Target, polyketide cyclase: MTKKYIAQEFLKLAANGHSHEAFRLYIGENFKHHNAYFKGDANTLMIAMEESSRKNPNKTFKIHHALRDGDLVAVHSCVKQNSTDLGAAVVHIFRFEADKIVELWDLGQAIPKETINENGVF

Starting minibinder: SSKFFKDGKDLEGFSAEQKDALLDVAEELQEAKDAGTADSYIDKYFKFVREQFTPEQQEVFLKEAKKILQ

Backbone model:
């Protein structure tokens, strides 16, 4: 039950349509998030994540890296809404108080069909 | 290089994922010890290790945990 384990399990549960469980298990009191497209409270984000999974039942989520420094965990992942989706590279940053998530930032980059970068996005 | 599990054979036979998990627990336990809060978390860390590892692998962690908590 390390912070890196919790962050990765939270994302796996949410990506698999279990956002209510993910929030119940791991989100602490006074949680806030910084996604610019939603109100900053836990319930709004939980509902948004649940709706996303319902609309995209074949979503895949692959974690490439998880890093921790103190109470901050960063998780670098690829999300695809379905098998034909090119996907997005995403980073979730979690701030912990003890073993609970109390703050979340998320950043993403859509994966282009073509790129001049010979190393790709991953 | 990690300061944990320095006996040269401690992590033989562990997968890369298992090594990461053990190092992660050891680092958090050390931080909790340094902060004076280890007693609040030790049962949770040992439960996690018990659930994720074989008895032989658990003994490897227990040896390191004793050094950390001395």
């Amino acid at each position: 039950m390390t912070k890196k384990y919790i962050a990765q399990e939270f994302l796996k549960l949410a990506a698999n349509g279990h956002s209510h469980e993910a929030f119940r298990l791991y989100i602490g009191e006074n949680f806030k998030h910084h996604n610019a497209y939603f109100k900053g409270d836990a319930n709004t984000l939980m509902i948004a994540m649940e709706e996303s999974s319902r609309k995209n039942p074949n979503k895949t989520f692959k974690i490439h890296h998880a890093l921790r420094d103190g109470d901050l965990v960063a998780v670098h992942s690829c999300v695809k809404q379905n098998s034909t989706d090119l996907g997005a590279a995403v980073v979730h940053i979690f701030r912990f108080e003890a073993d609970k998530i109390v703050e979340l930032w998320d950043l993403g980059q859509a994966i282009p069909k073509e790129t001049i970068n010979e190393n790709g996005v991953f | 290089s990690s300061k944990f599990f320095k006996d040269g054979k401690d992590l033989e036979g562990f997968s890369a994922e298992q090594k990461d998990a053990l190092l992660d627990v050891a680092e958090e336990l050390q931080e909790a010890k340094d902060a004076g809060t280890a007693d609040s978390y030790i049962d949770k860390y040992f439960k996690f290790v018990r659930e994720q590892f074989t008895p032989e692998q658990q003994e490897v962690f227990l040896k390191e945990a004793k050094k950390i908590l001395q």

All structures and binding effects described here are computed predictions, not measurements.

## Round 1

Problem: In the starting design, the first baseline, binder Glu27 on helix 1 forms a salt bridge with target Arg68. Rate E27Y for its effect on binding.

Solution: Harmful, the prediction suggests. The variant cannot be placed reliably on the target, probably because neutral tyrosine cannot replace the charge pairing with arginine. Glu27 stays.

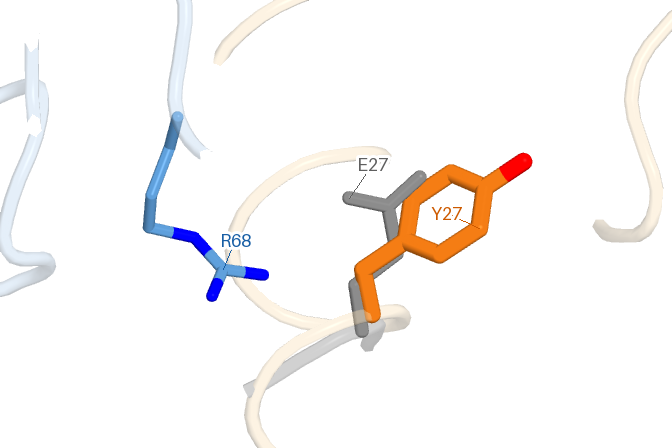
E27Y beside target Arg68, with the old side chain gray, the new one orange and the target blue. Only one of the repeated predictions is pictured each time, with dashes for its possible hydrogen bonds; the text goes by what most predictions agree on, which may be fewer bonds.

## Round 2

Problem: On binder helix 2, Tyr41 rests against target Ala98, and Phe48 against target Met1 and Tyr5. Is the Y41A/F48L variant likely to gain or lose affinity?

Solution: It is predicted to lose affinity and is dropped. Ala41 makes no lasting contact, Leu48 keeps only Met1, and binder Asp24 loses its salt bridge to target Arg68. The smaller side chains probably bury less surface, though their effects cannot be separated.

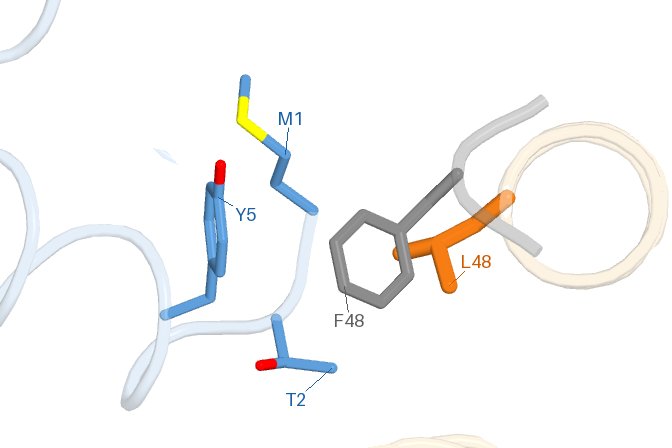
F48L with target Met1, Thr2 and Tyr5.

## Round 3

Problem: Binder Lys19 on helix 1 and Ser40 on helix 2 make no consistent target contact. Is binding diminished in the K19R/S40E variant?

Solution: No, predicted binding is about the same. Neither new residue engages the target, which may explain the tolerance. The baseline is unchanged.

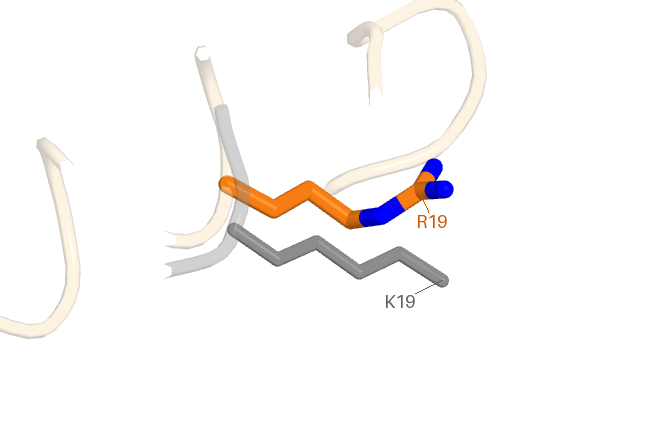
K19R, with no target residue close enough to show.

## Round 4

Problem: Binder Glu28 on helix 1 lies against target Thr2 and Arg68, hydrogen-bonds to the target's Lys3 backbone, and forms salt bridges with Lys3 and Arg68. Is the E28S variant a poorer binder than the baseline?

Solution: Yes, it is predicted to be far poorer, and its position on the target is uncertain. Serine is short and neutral, so it presumably cannot link the two positive side chains. Glu28 stays.

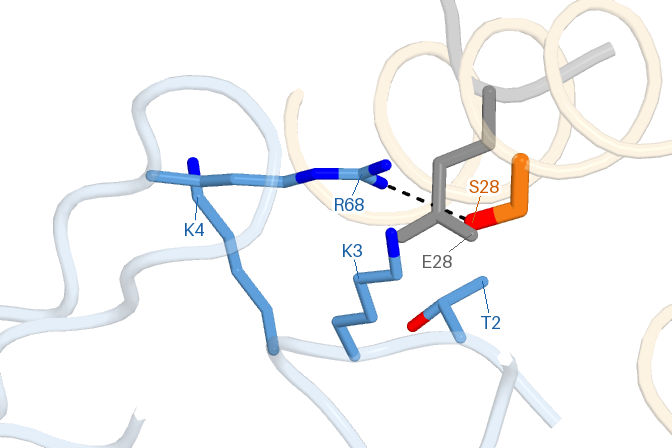
E28S with target Thr2, Lys3, Lys4 and Arg68.

## Round 5

Problem: Binder Glu27 and Glu28 both pair with target Arg68, and Glu28 also holds target Thr2 and Lys3. Predict the consequence of E27Y with E28H for target engagement.

Solution: Much weaker engagement is expected, so both are discarded. No dependable binding arrangement emerges. E27Y was already unfavorable alone, and removing a neighboring carboxylate plausibly compounds the loss.

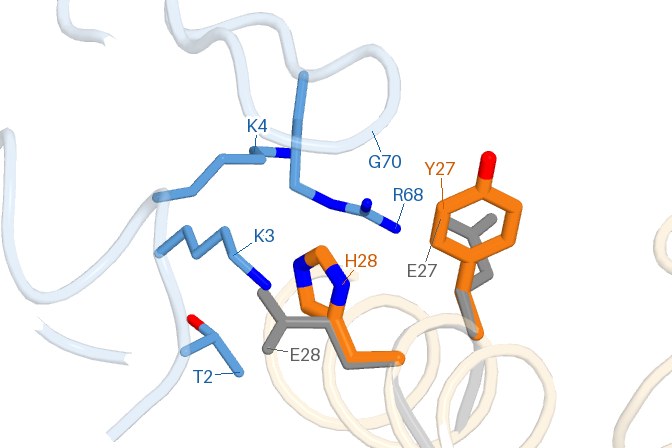
E27Y and E28H, overlaid on the earlier design's pose, with target Thr2, Lys3, Lys4, Arg68 and Gly70.

## Round 6

Problem: Binder Glu28 bridges target Lys3 and Arg68, while binder Tyr45 on helix 2 only grazes target Met1. How would you rate E28Y with Y45M?

Solution: Very harmful to predicted binding, and not kept. The new contacts are uncertain. A bulky neutral ring probably suits the positive patch poorly, although Y45M may contribute.

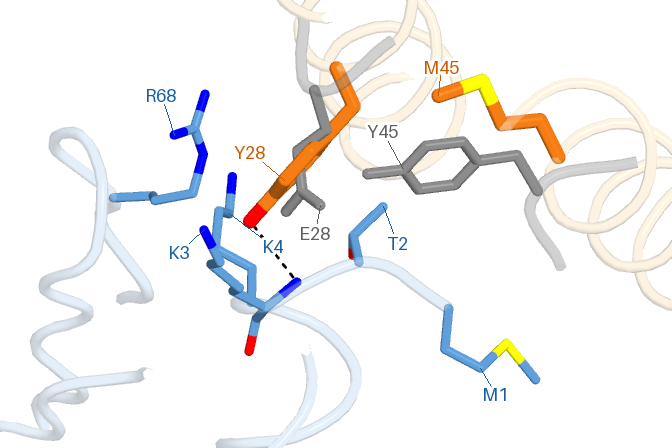
E28Y and Y45M with target Met1, Thr2, Lys3, Lys4 and Arg68.

## Round 7

Problem: On binder helix 2, Asp43 has no stable target contact and Gln52 brushes target Tyr5. Assess whether D43N with Q52E is likely to gain or lose affinity.

Solution: A gain is predicted, and both mutations enter the baseline. Asn43 stays out of contact, while Glu52 now settles against Tyr5. That closer packing may help, but neither mutation is tested alone.

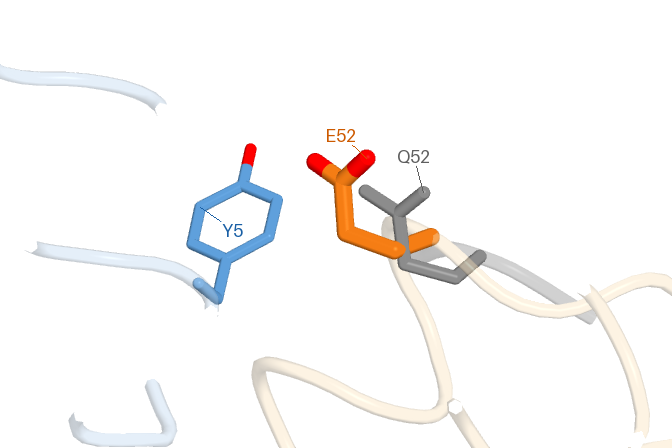
Q52E beside target Tyr5.

## Round 8

Problem: On binder helix 1, Asp20 forms a salt bridge with target Lys4. Binder Asp24 hydrogen-bonds to target Thr2, lies against Thr2 and Lys4, and pairs with target Arg68. Is binding diminished in the D20E/D24E variant?

Solution: Yes, predicted binding is greatly diminished, and both aspartates stay. The variant has no reliable placement. Since charge is preserved, the extra methylene at one or both positions may misalign the carboxylates.

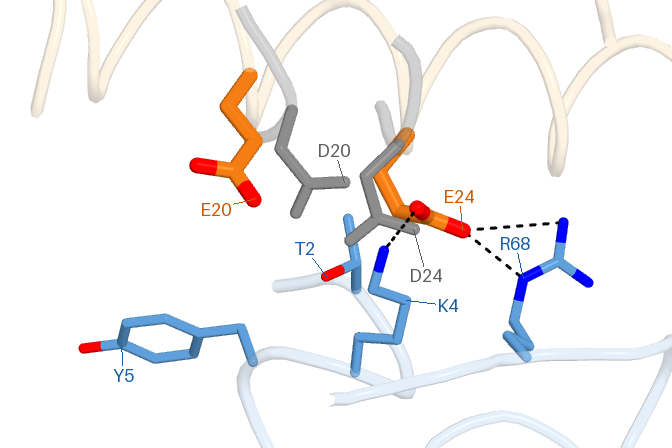
D20E and D24E with target Thr2, Lys4, Tyr5 and Arg68.

## Round 9

Problem: On binder helix 1, Val25 sits against target Thr2 and Glu31 forms a salt bridge with target Arg68. Is V25T/E31Q a poorer binder than the baseline?

Solution: Yes, far poorer in the prediction, so it is dropped. Its bound position is unclear. Both mutations roughly preserve shape, which points to added polarity at 25, lost charge at 31, or both.

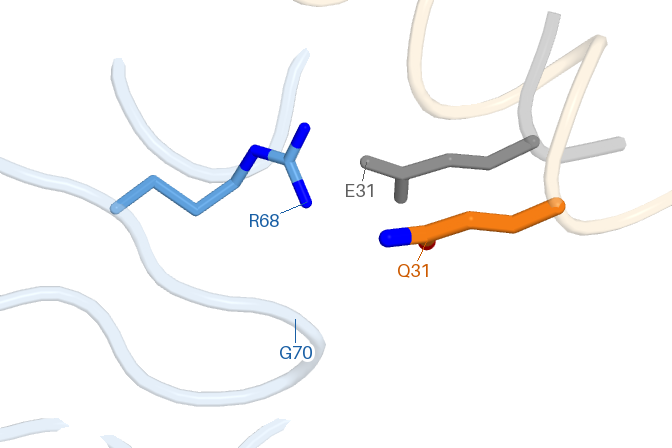
E31Q with target Arg68 and Gly70.

## Round 10

Problem: Binder Glu28 pairs with target Lys3 and Arg68, and binder Phe48 covers target Met1 and Tyr5. Predict how E28H with F48R affects engagement.

Solution: Engagement is expected to be much weaker, and the baseline stands. No trustworthy complex emerges. Removing an acid and trading a nonpolar ring for a positive charge could both be costly beside this basic surface.

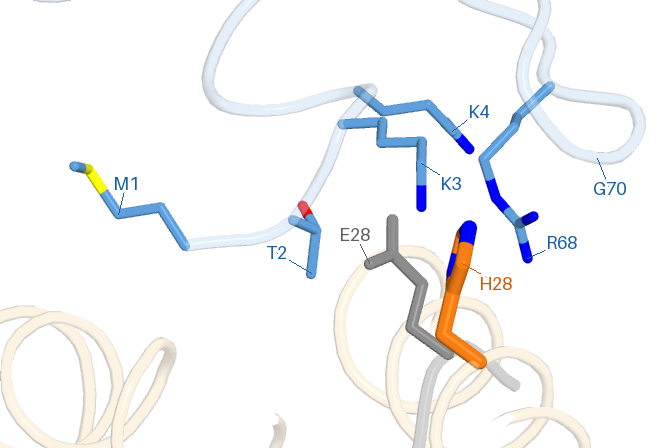
E28H, overlaid on the earlier design's pose, with target Met1, Thr2, Lys3, Lys4, Arg68 and Gly70.

## Round 11

Problem: Binder Thr37 in a loop and Glu56 on helix 3 have no regular target contacts. Rate T37S with E56K for their effect on binding.

Solution: Beneficial, according to the prediction, and both join the baseline. Neither Ser37 nor Lys56 engages the target, so the contacts do not explain the gain.

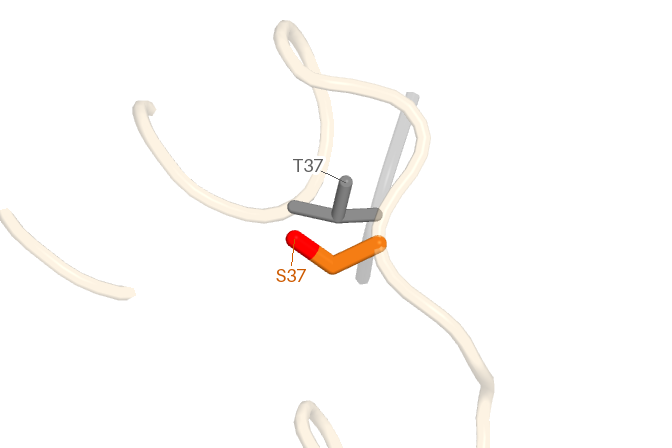
T37S, with no target residue near enough to draw.

## Round 12

Problem: Binder Glu28 nestles against target Thr2, Lys3 and Arg68, and binder Tyr45 skims target Met1. Is E28N with Y45I likely to gain or lose affinity?

Solution: A large loss is predicted, and neither is kept. The new contacts cannot be assigned with confidence. Asparagine lacks glutamate's charge and reach, a likely cause, though the share due to Y45I is unknown.

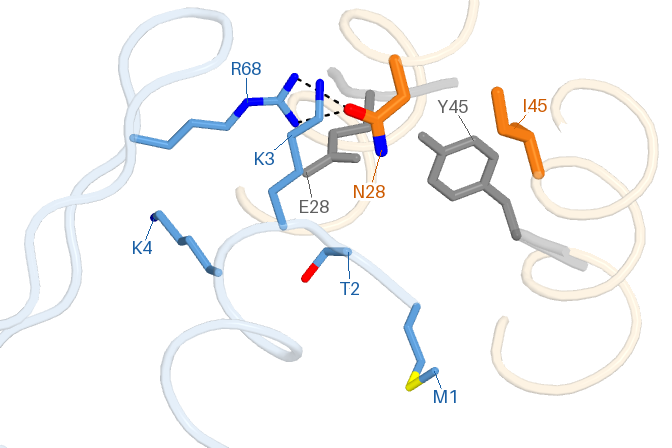
E28N and Y45I with target Met1, Thr2, Lys3, Lys4 and Arg68.

## Round 13

Problem: Binder Val25 touches target Thr2, and binder Lys44 on helix 2 forms a salt bridge with target Asp99. Is binding diminished in the V25A/K44D variant?

Solution: Yes, computed binding falls sharply, and the baseline holds. Ala25 scarcely reaches Thr2, and Asp44 puts a negative charge near Asp99. Repulsion and lost packing probably outweigh the hydrogen bond and packing that binder Glu52 gains with target Tyr5.

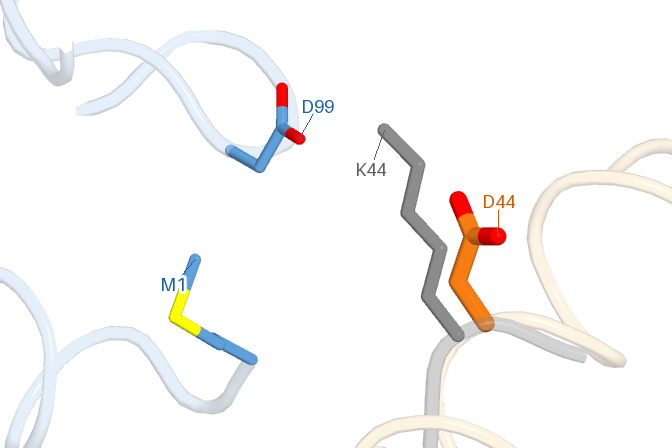
K44D with target Met1 and Asp99.

## Round 14

Problem: Binder Phe48 now lies against target Met1, Thr2 and Tyr5. Is the F48W variant a poorer binder than the baseline?

Solution: Yes, it is modelled as far poorer, so Phe48 stays. Trp48 only grazes Met1, and the salt bridges from binder Asp20 to target Lys4 and binder Glu28 to target Lys3 disappear. The larger ring probably fits badly and disturbs the wider interface.

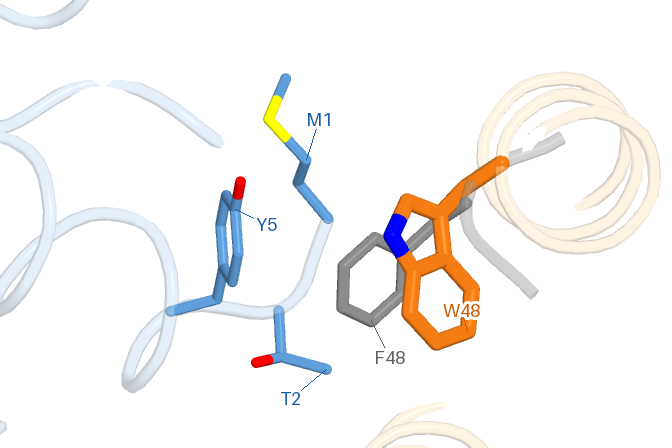
F48W with target Met1, Thr2 and Tyr5.

## Round 15

Problem: Binder Asp24 contacts target Thr2, Lys4 and Arg68, while binder Phe48 meets target Met1, Thr2 and Tyr5. Predict the consequence of D24E with F48V.

Solution: Much weaker engagement is predicted, and the pair is discarded. The variant's placement is uncertain. Glutamate may overshoot its partners and valine may cover too little surface, but neither effect is isolated.

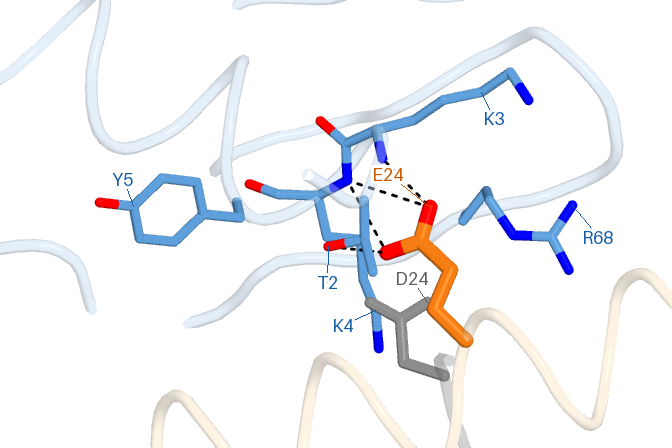
D24E with target Thr2, Lys3, Lys4, Tyr5 and Arg68.

## Round 16

Problem: Binder Ala38 lies in a loop, without persistent target contact. How does A38S rate as a change to binding?

Solution: It is predicted to be beneficial and enters the baseline. Ser38 makes no lasting contact either, so the interface offers no explanation. An effect on the loop's shape is possible but speculative.

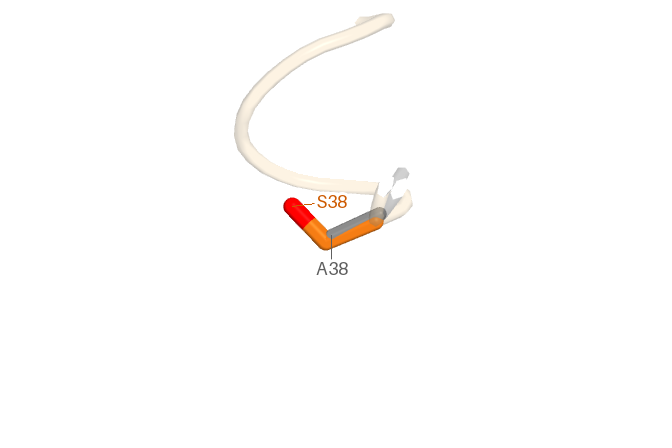
A38S, with no target residue close enough to appear.

## Round 17

Problem: Binder Glu28 pairs with target Lys3 and Arg68, and binder Lys44 with target Asp99. Assess whether E28F with K44R gains or loses affinity.

Solution: It is expected to lose a great deal and is dropped. No convincing bound arrangement appears. Arginine preserves the charge at 44, making the lost carboxylate at 28 the likelier cause, though K44R is not tested alone.

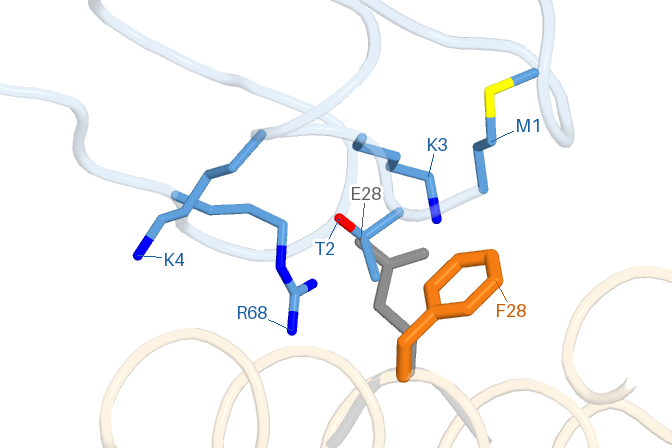
E28F, overlaid on the earlier design's pose, with target Met1, Thr2, Lys3, Lys4 and Arg68.

## Round 18

Problem: Binder Glu28 touches target Thr2, Lys3 and Arg68, with salt bridges to the latter two and a hydrogen bond to the Lys3 backbone. Is binding diminished by E28Q?

Solution: Yes, predicted binding is greatly diminished, and Glu28 stays. Gln28 keeps the packing and hydrogen bond but loses the salt bridges. Binder Tyr45 gains contact with target Thr2, while binder Tyr41 loses contact with target Asp99. Glutamine has nearly glutamate's shape, so the charge appears essential.

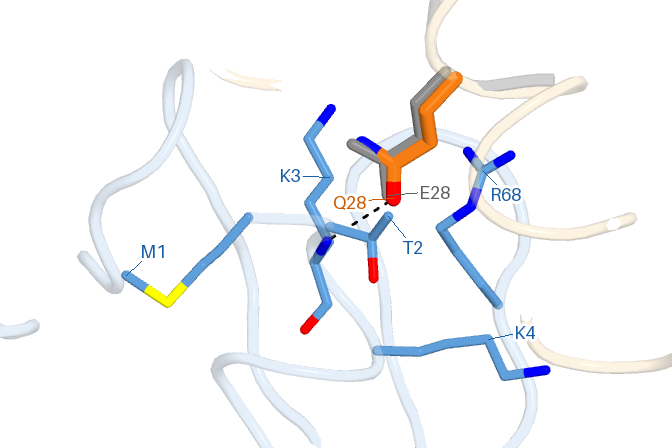
E28Q with target Met1, Thr2, Lys3, Lys4 and Arg68.

## Round 19

Problem: Binder Glu28 makes the same packing and polar contacts with target Thr2, Lys3 and Arg68. Is the E28D variant a poorer binder than the baseline?

Solution: Yes, it is predicted to be far poorer and is not kept. Asp28 retains the salt bridges and hydrogen bond but packs only against Thr2. Binder Asp24 and Glu27 gain contacts with Arg68, and binder Glu31 pairs with Lys3, while binder Tyr41 leaves target Ala98. The shorter side chain may pull the interface into a less favorable fit.

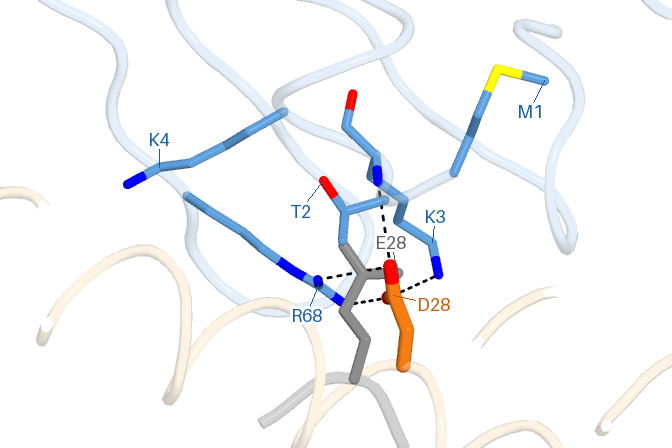
E28D with target Met1, Thr2, Lys3, Lys4 and Arg68.

## The resulting design

The best design carries T37S, A38S, D43N, Q52E and E56K. It is predicted to bind far better than the start, and its interface is modelled with confidence.

Final sequence: SSKFFKDGKDLEGFSAEQKDALLDVAEELQEAKDAGSSDSYINKYFKFVREEFTPKQQEVFLKEAKKILQ

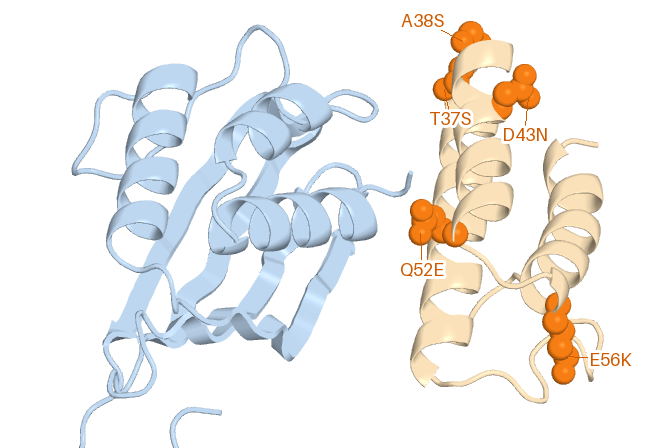
The final complex, with the target pale blue, the binder pale orange and side chains that differ from the start as orange spheres.

The predictions favor an acidic face on binder helix 1. Asp20 pairs with target Lys4, while binder Asp24, Glu27, Glu28 and Glu31 surround target Arg68. Position 28, which also holds target Lys3, appears to need both the charge and the length of glutamate, since even glutamine and aspartate fare much worse. Paired mutations suggest keeping the short aspartates at 20 and 24, and nonpolar Val25 against target Thr2.

On binder helix 2, the predictions favor Tyr41 against target Ala98 and Asp99, positive Lys44 opposite Asp99, and Phe48 over target Met1, Thr2 and Tyr5. The gains come from mutations at or beyond the interface's edge, mostly without a clear structural reason. Within the interface, the predictions argue against neutralizing or resizing the acids, placing a negative charge beside target Asp99, or replacing binder Phe48 with a larger ring or, less certainly, a smaller or charged side chain.